Nanobody variants against a Klosneuvirus FkbM domain protein

The target is a methyltransferase FkbM domain-containing protein from Klosneuvirus KNV1. The site is formed by helices and loops from several stretches of its chain, and it presents a mix of aromatic, aliphatic and polar side chains.

Target sequence: MYYSQCQEDEYLNLKYFKNKQNGVYIELGALDGLLYSNTKFFEDSLNWKGILIEPHPNKFELLKQIRPNNFLFNDLVSCYTEPLKFKYFVDIHAAVSGVEDTLTHFHYTEFFHKEHNKFLPQNTIYIKPKTLTDIIKSTNITHIDFLSLDVEGHEYEVLQSWDFSIPIYLILIEILGVQPDREELCRQILLKNGYTFMEKFKHNEIYILGHLCS

The binder is a 124-residue nanobody (VHH) that starts as: QLQLVESGGGLVQAGGSLRLSCTASGRTEEMGWFRQGPGKEREFVASIYEIGGTTLYADSVKGRFTISRDNAKNTLYLQMNSLKSEDTAVYYCAKLIPPKVHMLQEYGLPYIVWGKGTRVTVSS

Here is the predicted structure of the unmutated complex.
């Protein structure tokens, strides 16, 4: 059974991983670990294991129940050291939650400030972030098959917090076209660190480490 | 188009009980109840998430109201006990659709589908 919103898990499996067993994933923005998960198919059907990261306190409680056999982090990932504001919906609108300073104007106009959405429970909390480097080091994982990166505007800061010290074979990164300068910064970090752009798939770009050596 | 139809509203004495129901078509991950009292803005009452039946309640109704759902019938319920005069409102069933920015940009999909409402009046 596939779980992704736009069939990303099915596409990654059929085109890139081809039923590879026992792989390793990272999912940033894991929510409850089931709704729209880009990784749950790999755990359930192919015996993969990995790192699931979700700053949302209520969704993280569900994540612990649903995906207990993974490394789970109730953390906000960033390159910054000081606490950041994490703005979130408590209900299923949690999917558009994010770091206040990097949420797009579109997130504000269509979700957080929309008249009918003011009735939905919302919170803002301060979270002292961790770097992706520190999280990965704490697991002693030495290679990763793919990273799913969807943090609603904070992708550049997440990538800045990674030192590329172990191989991540494939990076699936959300690119919406709403912040083109920041999105280009993400691409430049990946290209600088040995990744090759493979394709756009729906709202994501796919990058592979060292694919076109020579 | 998806339609949500509420029923079970009526007049009830303070301290009494009512049970609201709402029938929806199609699959949904989360459903909820909202209400709008006289001269007030619409407010959240309760929701239920498909996975594990996880529930949320507004503080004003905790311990008095119970949300439940029958997934086989696509029917949402709100059991309202110990009713107070401040519970007087039009109650709306809602289908909560998980939002993504790309879906709004490409498809224009709504994030909340509202029912037509059922009136609850609590007399003192």
């Amino acid at each position: 059974m596939y779980y992704s919103q736009c069939q990303e898990d099915e596409y990654l499996n059929l085109k890139y991983f081809k039923n590879k067993q026992n792989g390793v994933y990272i999912e940033l923005g894991a929510l409850d670990g089931l709704l729209y998960s880009n990784t749950k198919f790999f755990e359930d059907s192919l015996n993969w294991k990995g790192i699931l990261i979700e700053p949302h306190p209520n969704k993280f409680e569900l994540l612990k129940q649903i995906r207990p056999n993974n490394f789970l982090f109730n953390d906000l990932v960033s390159c910054y050291t000081e606490p950041l504001k994490f703005k979130y919906f408590v209900d299923i609108h949690a999917a558009v939650s994010g770091v206040e300073d990097t949420l797009t104007h579109f997130h504000y106009t269509e979700f957080f400030h929309k008249e009918h959405n003011k009735f939905l429970p919302q919170n803002t909390i301060y979270i002292k972030p961790k770097t992706l480097t520190d999280i990965i080091k704490s697991t002693n994982i030495t290679h990763i098959d793919f990273l799913s990166l969807d943090v609603e505007g904070h992708e550049y800061e997440v990538l800045q917090s990674w030192d590329f010290s172990i191989p991540i074979y494939l990076i699936l990164i959300e690119i919406l076209g709403v912040q083109p300068d920041r999105e280009e910064l993400c691409r430049q970090i990946l290209l600088k660190n040995g990744y090759t752009f493979m394709e756009k798939f729906k709202h994501n770009e796919i990058y592979i480490l060292g694919h076109l050596c020579s | 188009q998806l339609q949500l139809v509420e029923s079970g509203g009526g007049l009830v004495q303070a301290g009494g009980s009512l049970r609201l129901s709402c029938t929806a078509s199609g699959r949904t991950e989360e459903m909820g109840w909202f209400r709008q009292g006289p001269g007030k803005e619409r407010e959240f009452v309760a929701s239920i998430y498909e996975i594990g039946g996880t529930t949320l309640y507004a503080d004003s109704v905790k311990g008095r109201f119970t949300i439940s759902r029958d997934n086989a019938k696509n029917t949402l319920y709100l059991q309202m006990n110990s009713l107070k005069s401040e519970d007087t409102a039009v109650y709306y069933c809602a289908k909560l659709i998980p939002p993504k920015v790309h879906m709004l940009q490409e498809y224009g999909l709504p994030y909340i589908v509202w029912g037509k409402g059922t009136r609850v009046t609590v007399s003192s």

Residues are numbered sequentially along each chain, not by an antibody scheme. Every structure and binding outcome here is computed, and none comes from an experiment. Each round makes its substitutions in the incumbent, the best design up to that point.

Round 1 makes p.Glu30Arg in CDR1, the nanobody's first binding loop, and predicted affinity falls. The substitution replaces a negative side chain with a longer, positive one. Neither the starting design nor the variant can be placed on the target with confidence, so no contact explains the loss. The starting design remains the incumbent.

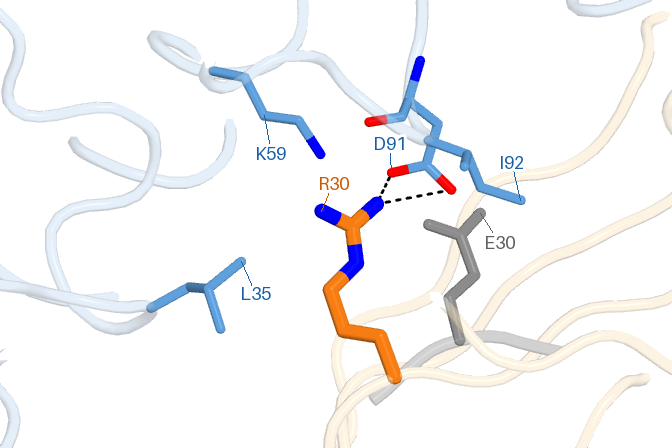
The p.Glu30Arg substitution, with the old side chain in gray, the new one in orange, and target residues Leu35, Lys59, Asp91 and Ile92 in blue. Throughout, dashed lines are the polar contacts of just the one model drawn; the text goes by what most predictions agree on, which may be fewer bonds.

Round 2 pairs p.Glu30Asp with p.Ile112Val, giving what is expected to be a weaker binder. Both substitutions keep the character of the side chain while removing a carbon. Reach may matter at one of these positions, but the pose is still uncertain and the two effects cannot be separated. Neither is kept.

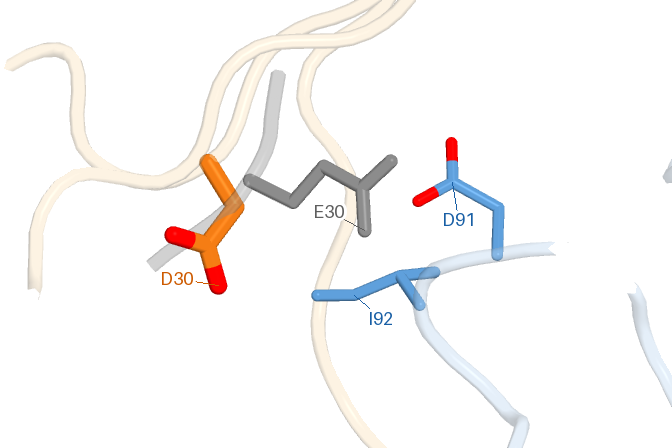
The p.Glu30Asp substitution beside target Asp91 and Ile92.

In round 3, p.Val101Leu in the long CDR3 loop is predicted to diminish binding. Leucine is hydrophobic like valine, but it is longer and branches farther from the backbone. With no dependable pose, a poorer fit is only a guess. Valine stays.

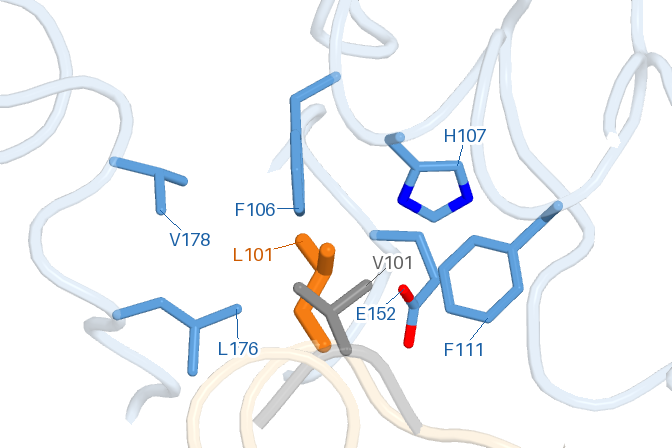
The p.Val101Leu substitution among target residues including Phe106, His107, Phe111 and Leu176.

Round 4 tries p.Val101Trp, and this variant is also predicted to bind worse than the incumbent. Again there are no trustworthy contacts to compare. Since a modest enlargement and a much bigger one both lose to valine, the position may have little use for extra bulk.

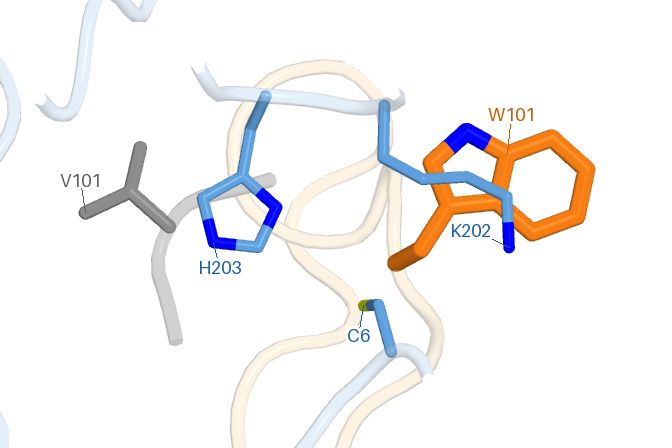
The p.Val101Trp substitution, with the old binder laid onto the new pose, near target Cys6, Lys202 and His203.

With p.His102Ser in round 5, the nanobody is less likely to bind, by the model. An imidazole ring gives way to a small hydroxyl side chain, leaving less surface for packing. Whether that is the cause cannot be read from such uncertain structures. Histidine is retained.

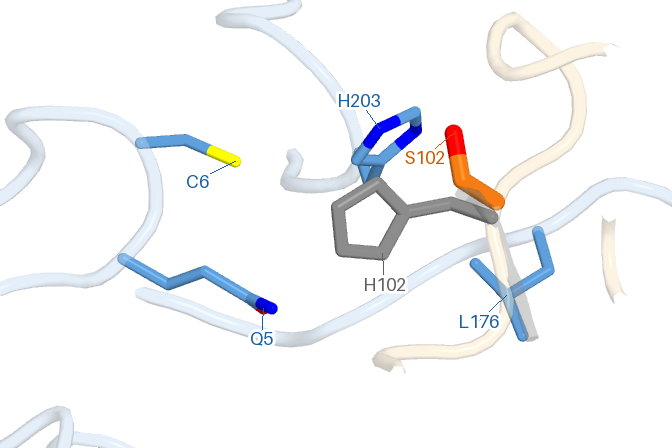
The p.His102Ser substitution with target Gln5, Cys6, Leu176 and His203.

Round 6 introduces p.Pro99Leu, and predicted affinity drops. Binder Pro99 follows another proline, and such a pair restricts the shapes a loop can take. Leucine might loosen CDR3, although neither version settles into a reliable pose that could show this. The proline stays.

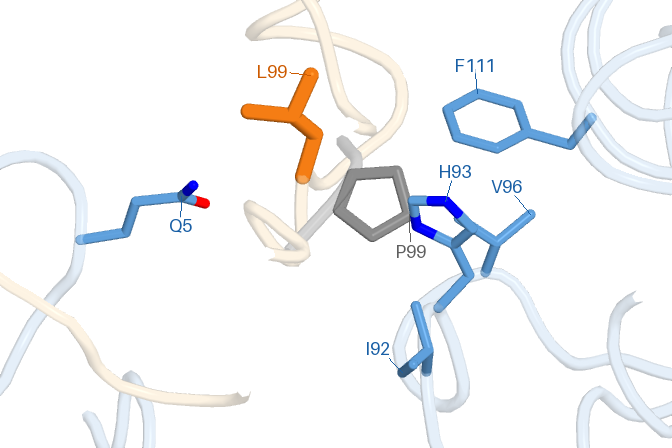
The p.Pro99Leu substitution with target Gln5, Ile92, His93, Val96 and Phe111.

Round 7 makes p.Gln105Tyr, which is expected to give a weaker binder. A flexible amide becomes a large, stiff aromatic group. The placement on the target remains unresolved and offers no explanation, and the starting design is still the incumbent.

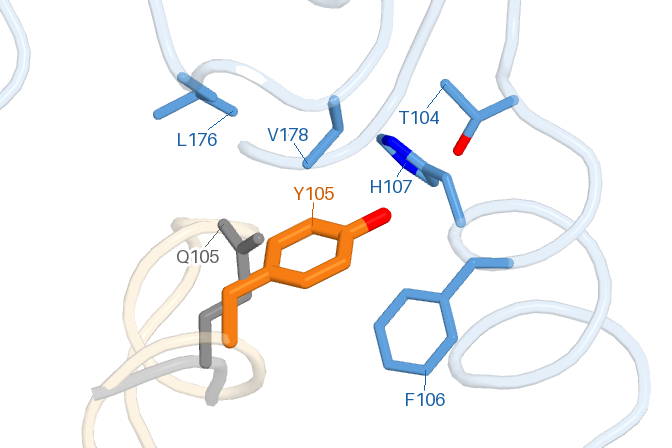
The p.Gln105Tyr substitution near target Thr104, Phe106, His107, Leu176 and Val178.

Round 8 combines p.Gly52Leu with p.Lys100His, and predicted affinity rises. The nanobody now takes a confident pose. In CDR2, Leu52 rests against target Leu62 and Ile66, supplying a hydrophobic side chain where glycine has none. In CDR3, His100 lies against target Gln5 and hydrogen-bonds to it. Either change could help fix the binder in place, and this round cannot apportion the credit. Both pass into the new incumbent.

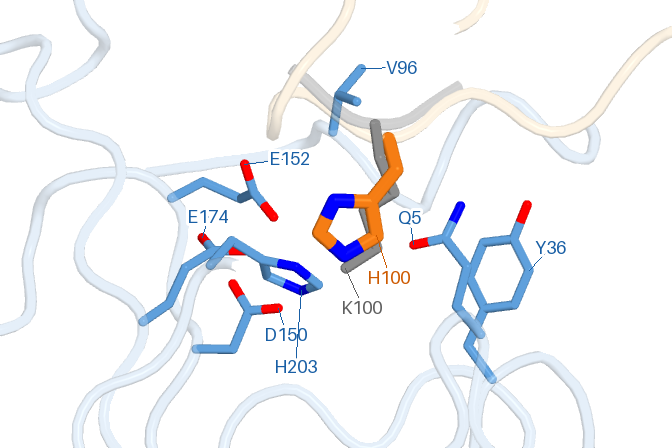
The p.Lys100His substitution among target residues including Gln5, Tyr36, Asp150, Glu152 and His203.

In round 9, p.Ile51Val is predicted to boost binding. Binder Ile51 touches target Leu34, whereas valine touches both Leu34 and Ile66. That a smaller side chain gains a partner suggests CDR2 sits more snugly against this aliphatic patch once the extra carbon is gone. The variant becomes the incumbent.

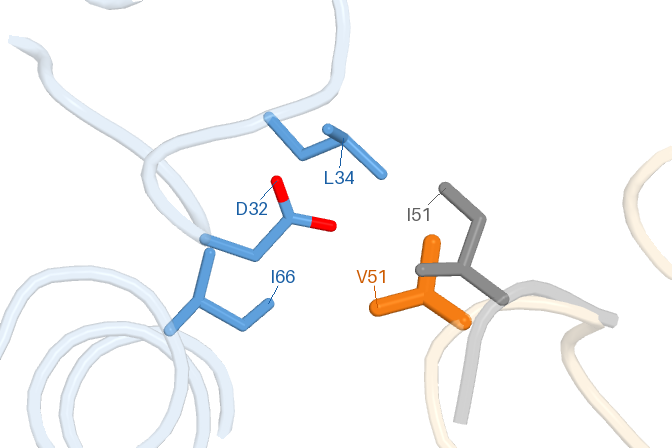
The p.Ile51Val substitution with target Asp32, Leu34 and Ile66.

Round 10 makes p.Pro99Val together with p.His100Lys, and the design is predicted to bind far worse. In the incumbent, Pro99 nestles among target His93, Ala95, Val96 and Phe111, and its backbone hydrogen-bonds to target Gln5 and Tyr36. Binder His100 also leans on Gln5. The variant loses its well-defined pose altogether. The proline ring plausibly both fills this recess and orients the backbone, which would fit round 6. However, every design so far with Lys100 lacks a reliable pose, so either substitution may be responsible. Both are discarded.

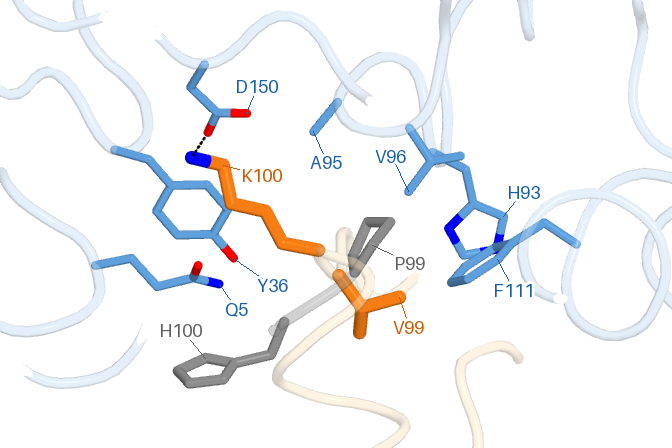
The p.Pro99Val and p.His100Lys substitutions with target residues including Gln5, Tyr36, His93, Val96 and Phe111.

Round 11 tests p.His100Tyr, and predicted affinity is essentially unchanged. Histidine packs against target Gln5, while tyrosine only grazes it. Close contact with Gln5 through this side chain therefore seems dispensable, at least when another aromatic ring takes its place. The incumbent keeps His100.

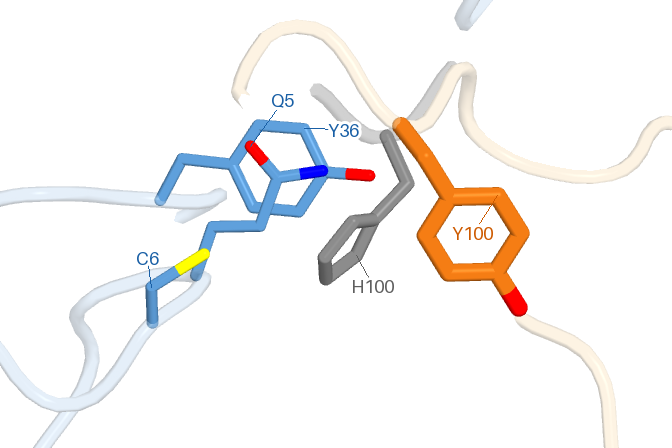
The p.His100Tyr substitution beside target Gln5, Cys6 and Tyr36.

After p.Gly108Tyr in round 12, the nanobody is about as likely to bind as before, by the model. Neither glycine nor tyrosine makes lasting contact with the target, so the added ring apparently has nothing to engage. A backbone hydrogen bond from binder Tyr111 to target His93 disappears without an evident net cost. The substitution is not carried forward.

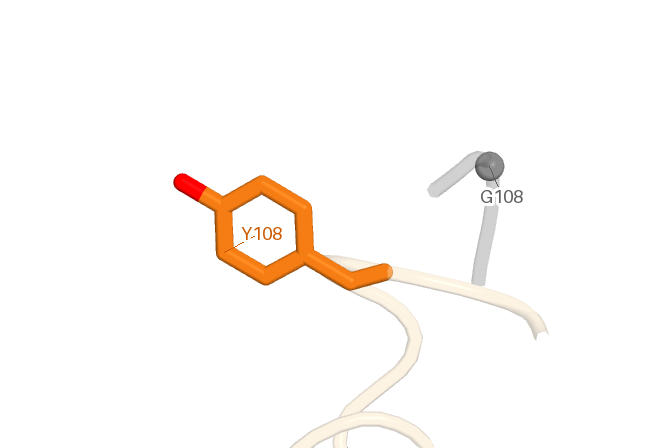
The p.Gly108Tyr substitution, with the old binder laid onto the new pose and no target residue close enough to draw.

Round 13 makes p.Leu104Thr, and predicted binding holds roughly level. Binder Leu104 lies against target Phe106 and Phe111, while the smaller, more polar threonine keeps no consistent contact. The contacts do not explain why this loss goes unpenalized, though leucine may be an imperfect fit to begin with. The incumbent stands.

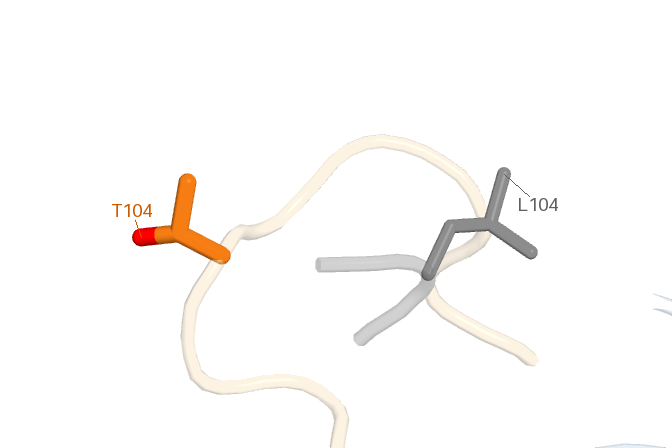
The p.Leu104Thr substitution, with the old binder laid onto the new pose and no target residue near enough to appear.

In round 14, p.Leu104Val is expected to yield a much stronger binder. Valine keeps the contacts with target Phe106 and Phe111 and adds target Glu110. Other parts of the interface shift too: binder Leu96 now meets target His93, binder Val101 meets target Val96, and binder Tyr111 hydrogen-bonds to target Asn117. Binder Glu30 also sheds a close approach of like charges with target Asp91.

A reasonable inference is that a compact, wholly nonpolar side chain lets CDR3 seat better against the two phenylalanines. Leucine may be too long for this, and threonine, though shaped like valine, brings a hydroxyl to a hydrophobic surface. The Val104 variant is the new incumbent.

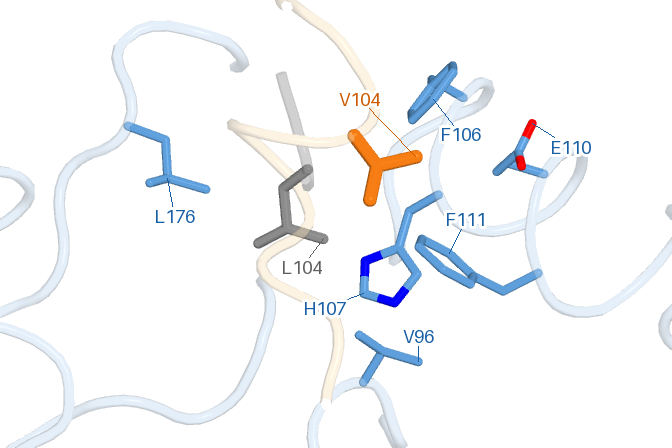
The p.Leu104Val substitution among target residues including Val96, Phe106, Glu110 and Phe111.

Round 15 joins p.Val104Ile to p.Tyr111Phe, and predicted affinity falls sharply. Isoleucine still touches target Phe106 and Phe111 but no longer Glu110. In the incumbent, Tyr111 packs against target His93, Glu110, Phe111 and Asn117. It also hydrogen-bonds to Asn117, to the side chain and backbone of Glu110, and through its own backbone to His93. Phenylalanine keeps none of this and touches only target His116.

The contacts that binder Leu96 and Val101 gain in round 14 vanish as well. A new salt bridge from binder Glu41 to target Lys118 and a backbone hydrogen bond from binder Ile97 to target His93 do not make up the difference. Loss of the tyrosine hydroxyl is a plausible cause, but so is renewed bulk at position 104, and neither is tested alone. Both substitutions are dropped.

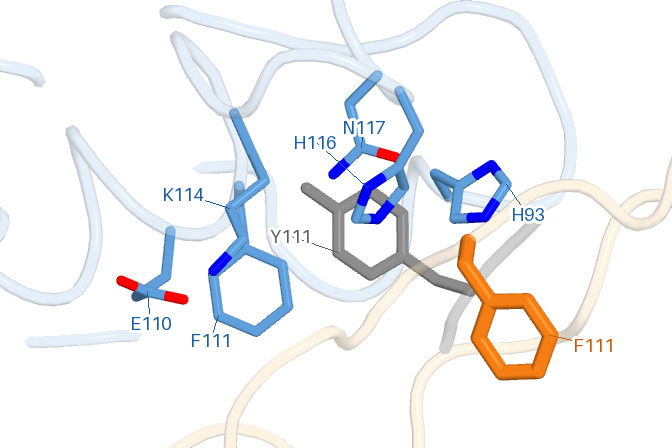
The p.Tyr111Phe substitution with target His93, Glu110, Phe111, Lys114, His116 and Asn117.

Round 16 makes p.Val101Ala and p.Gln105Leu, a pair predicted to diminish binding. Binder Val101 fits against target Val96, Phe106, His107 and Phe111. Alanine loses Val96 and only brushes the others, along with target Leu176. At binder position 105, glutamine and leucine both contact target Phe106. The contacts point toward underfilled space at position 101, although a cost from Leu105 cannot be excluded. The incumbent is unchanged.

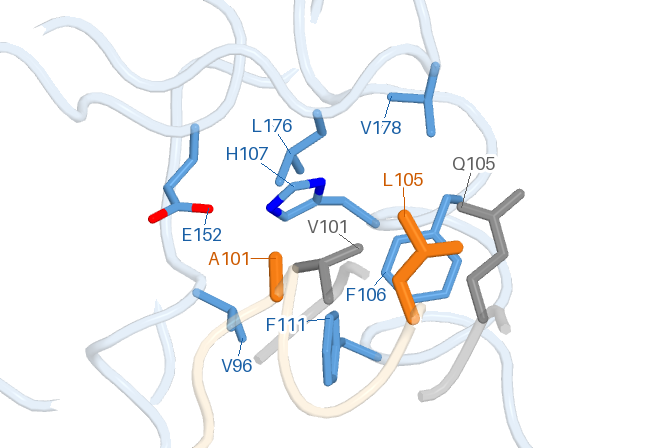
The p.Val101Ala and p.Gln105Leu substitutions with target residues including Val96, Phe106, His107, Phe111 and Leu176.

The best design of the series is the round 14 variant, carrying p.Ile51Val, p.Gly52Leu, p.Lys100His and p.Leu104Val. It is predicted to bind far better than the starting design, and its interface is modelled with confidence.

Final sequence: QLQLVESGGGLVQAGGSLRLSCTASGRTEEMGWFRQGPGKEREFVASIYEVLGTTLYADSVKGRFTISRDNAKNTLYLQMNSLKSEDTAVYYCAKLIPPHVHMVQEYGLPYIVWGKGTRVTVSS

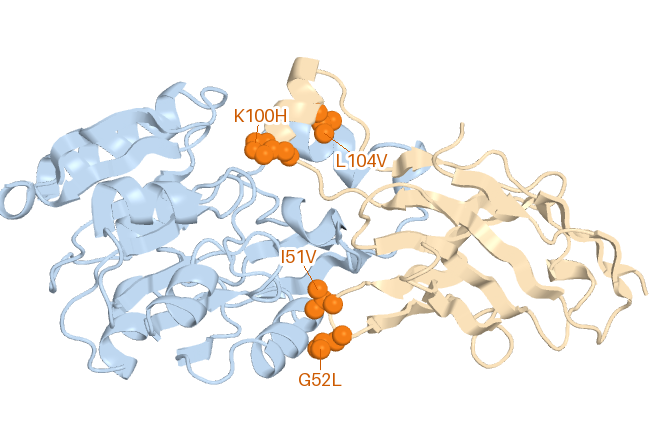
The whole final complex, with the target in pale blue, the binder in pale orange, and the side chains that differ from the start as orange spheres.

The predictions favor a binder whose CDR3 fits compact nonpolar side chains against the target surface formed by Val96, Phe106 and Phe111. Binder Pro99, Val101 and Val104 fill that role, and Val104 gives the largest gain traced to a single substitution. Beside them, the favored design has Tyr111, whose ring packs against the target while its hydroxyl can pair with target Glu110 and Asn117. Its importance is inferred from its contacts and a paired substitution. At binder position 100, near target Gln5, histidine and tyrosine serve about equally.

In CDR2, the predictions favor aliphatic side chains, Val51 and Leu52, against the patch around target Ile66, though Leu52 is only introduced alongside His100. In the final model, binder Glu30 hydrogen-bonds to the backbone of target Ile92, and binder His102, Gln105 and Ile112 touch target His203, Phe106 and His93, respectively. Untested support comes from binder Tyr49, hydrogen-bonded to target Asp32, and from framework residues Phe34, Phe44 and Trp114 along the target loop from Phe119 to Pro121.

The predictions disfavor enlarging binder Val101, and probably shrinking it too. They also weigh against replacing Pro99 and against arginine at 30, serine at 102 or tyrosine at 105. Paired substitutions cast doubt on lysine at 100, isoleucine at 104 and phenylalanine at 111, and on shortening Glu30 and Ile112 together. Across the series, a close fit of size and polarity does more for predicted binding than added bulk.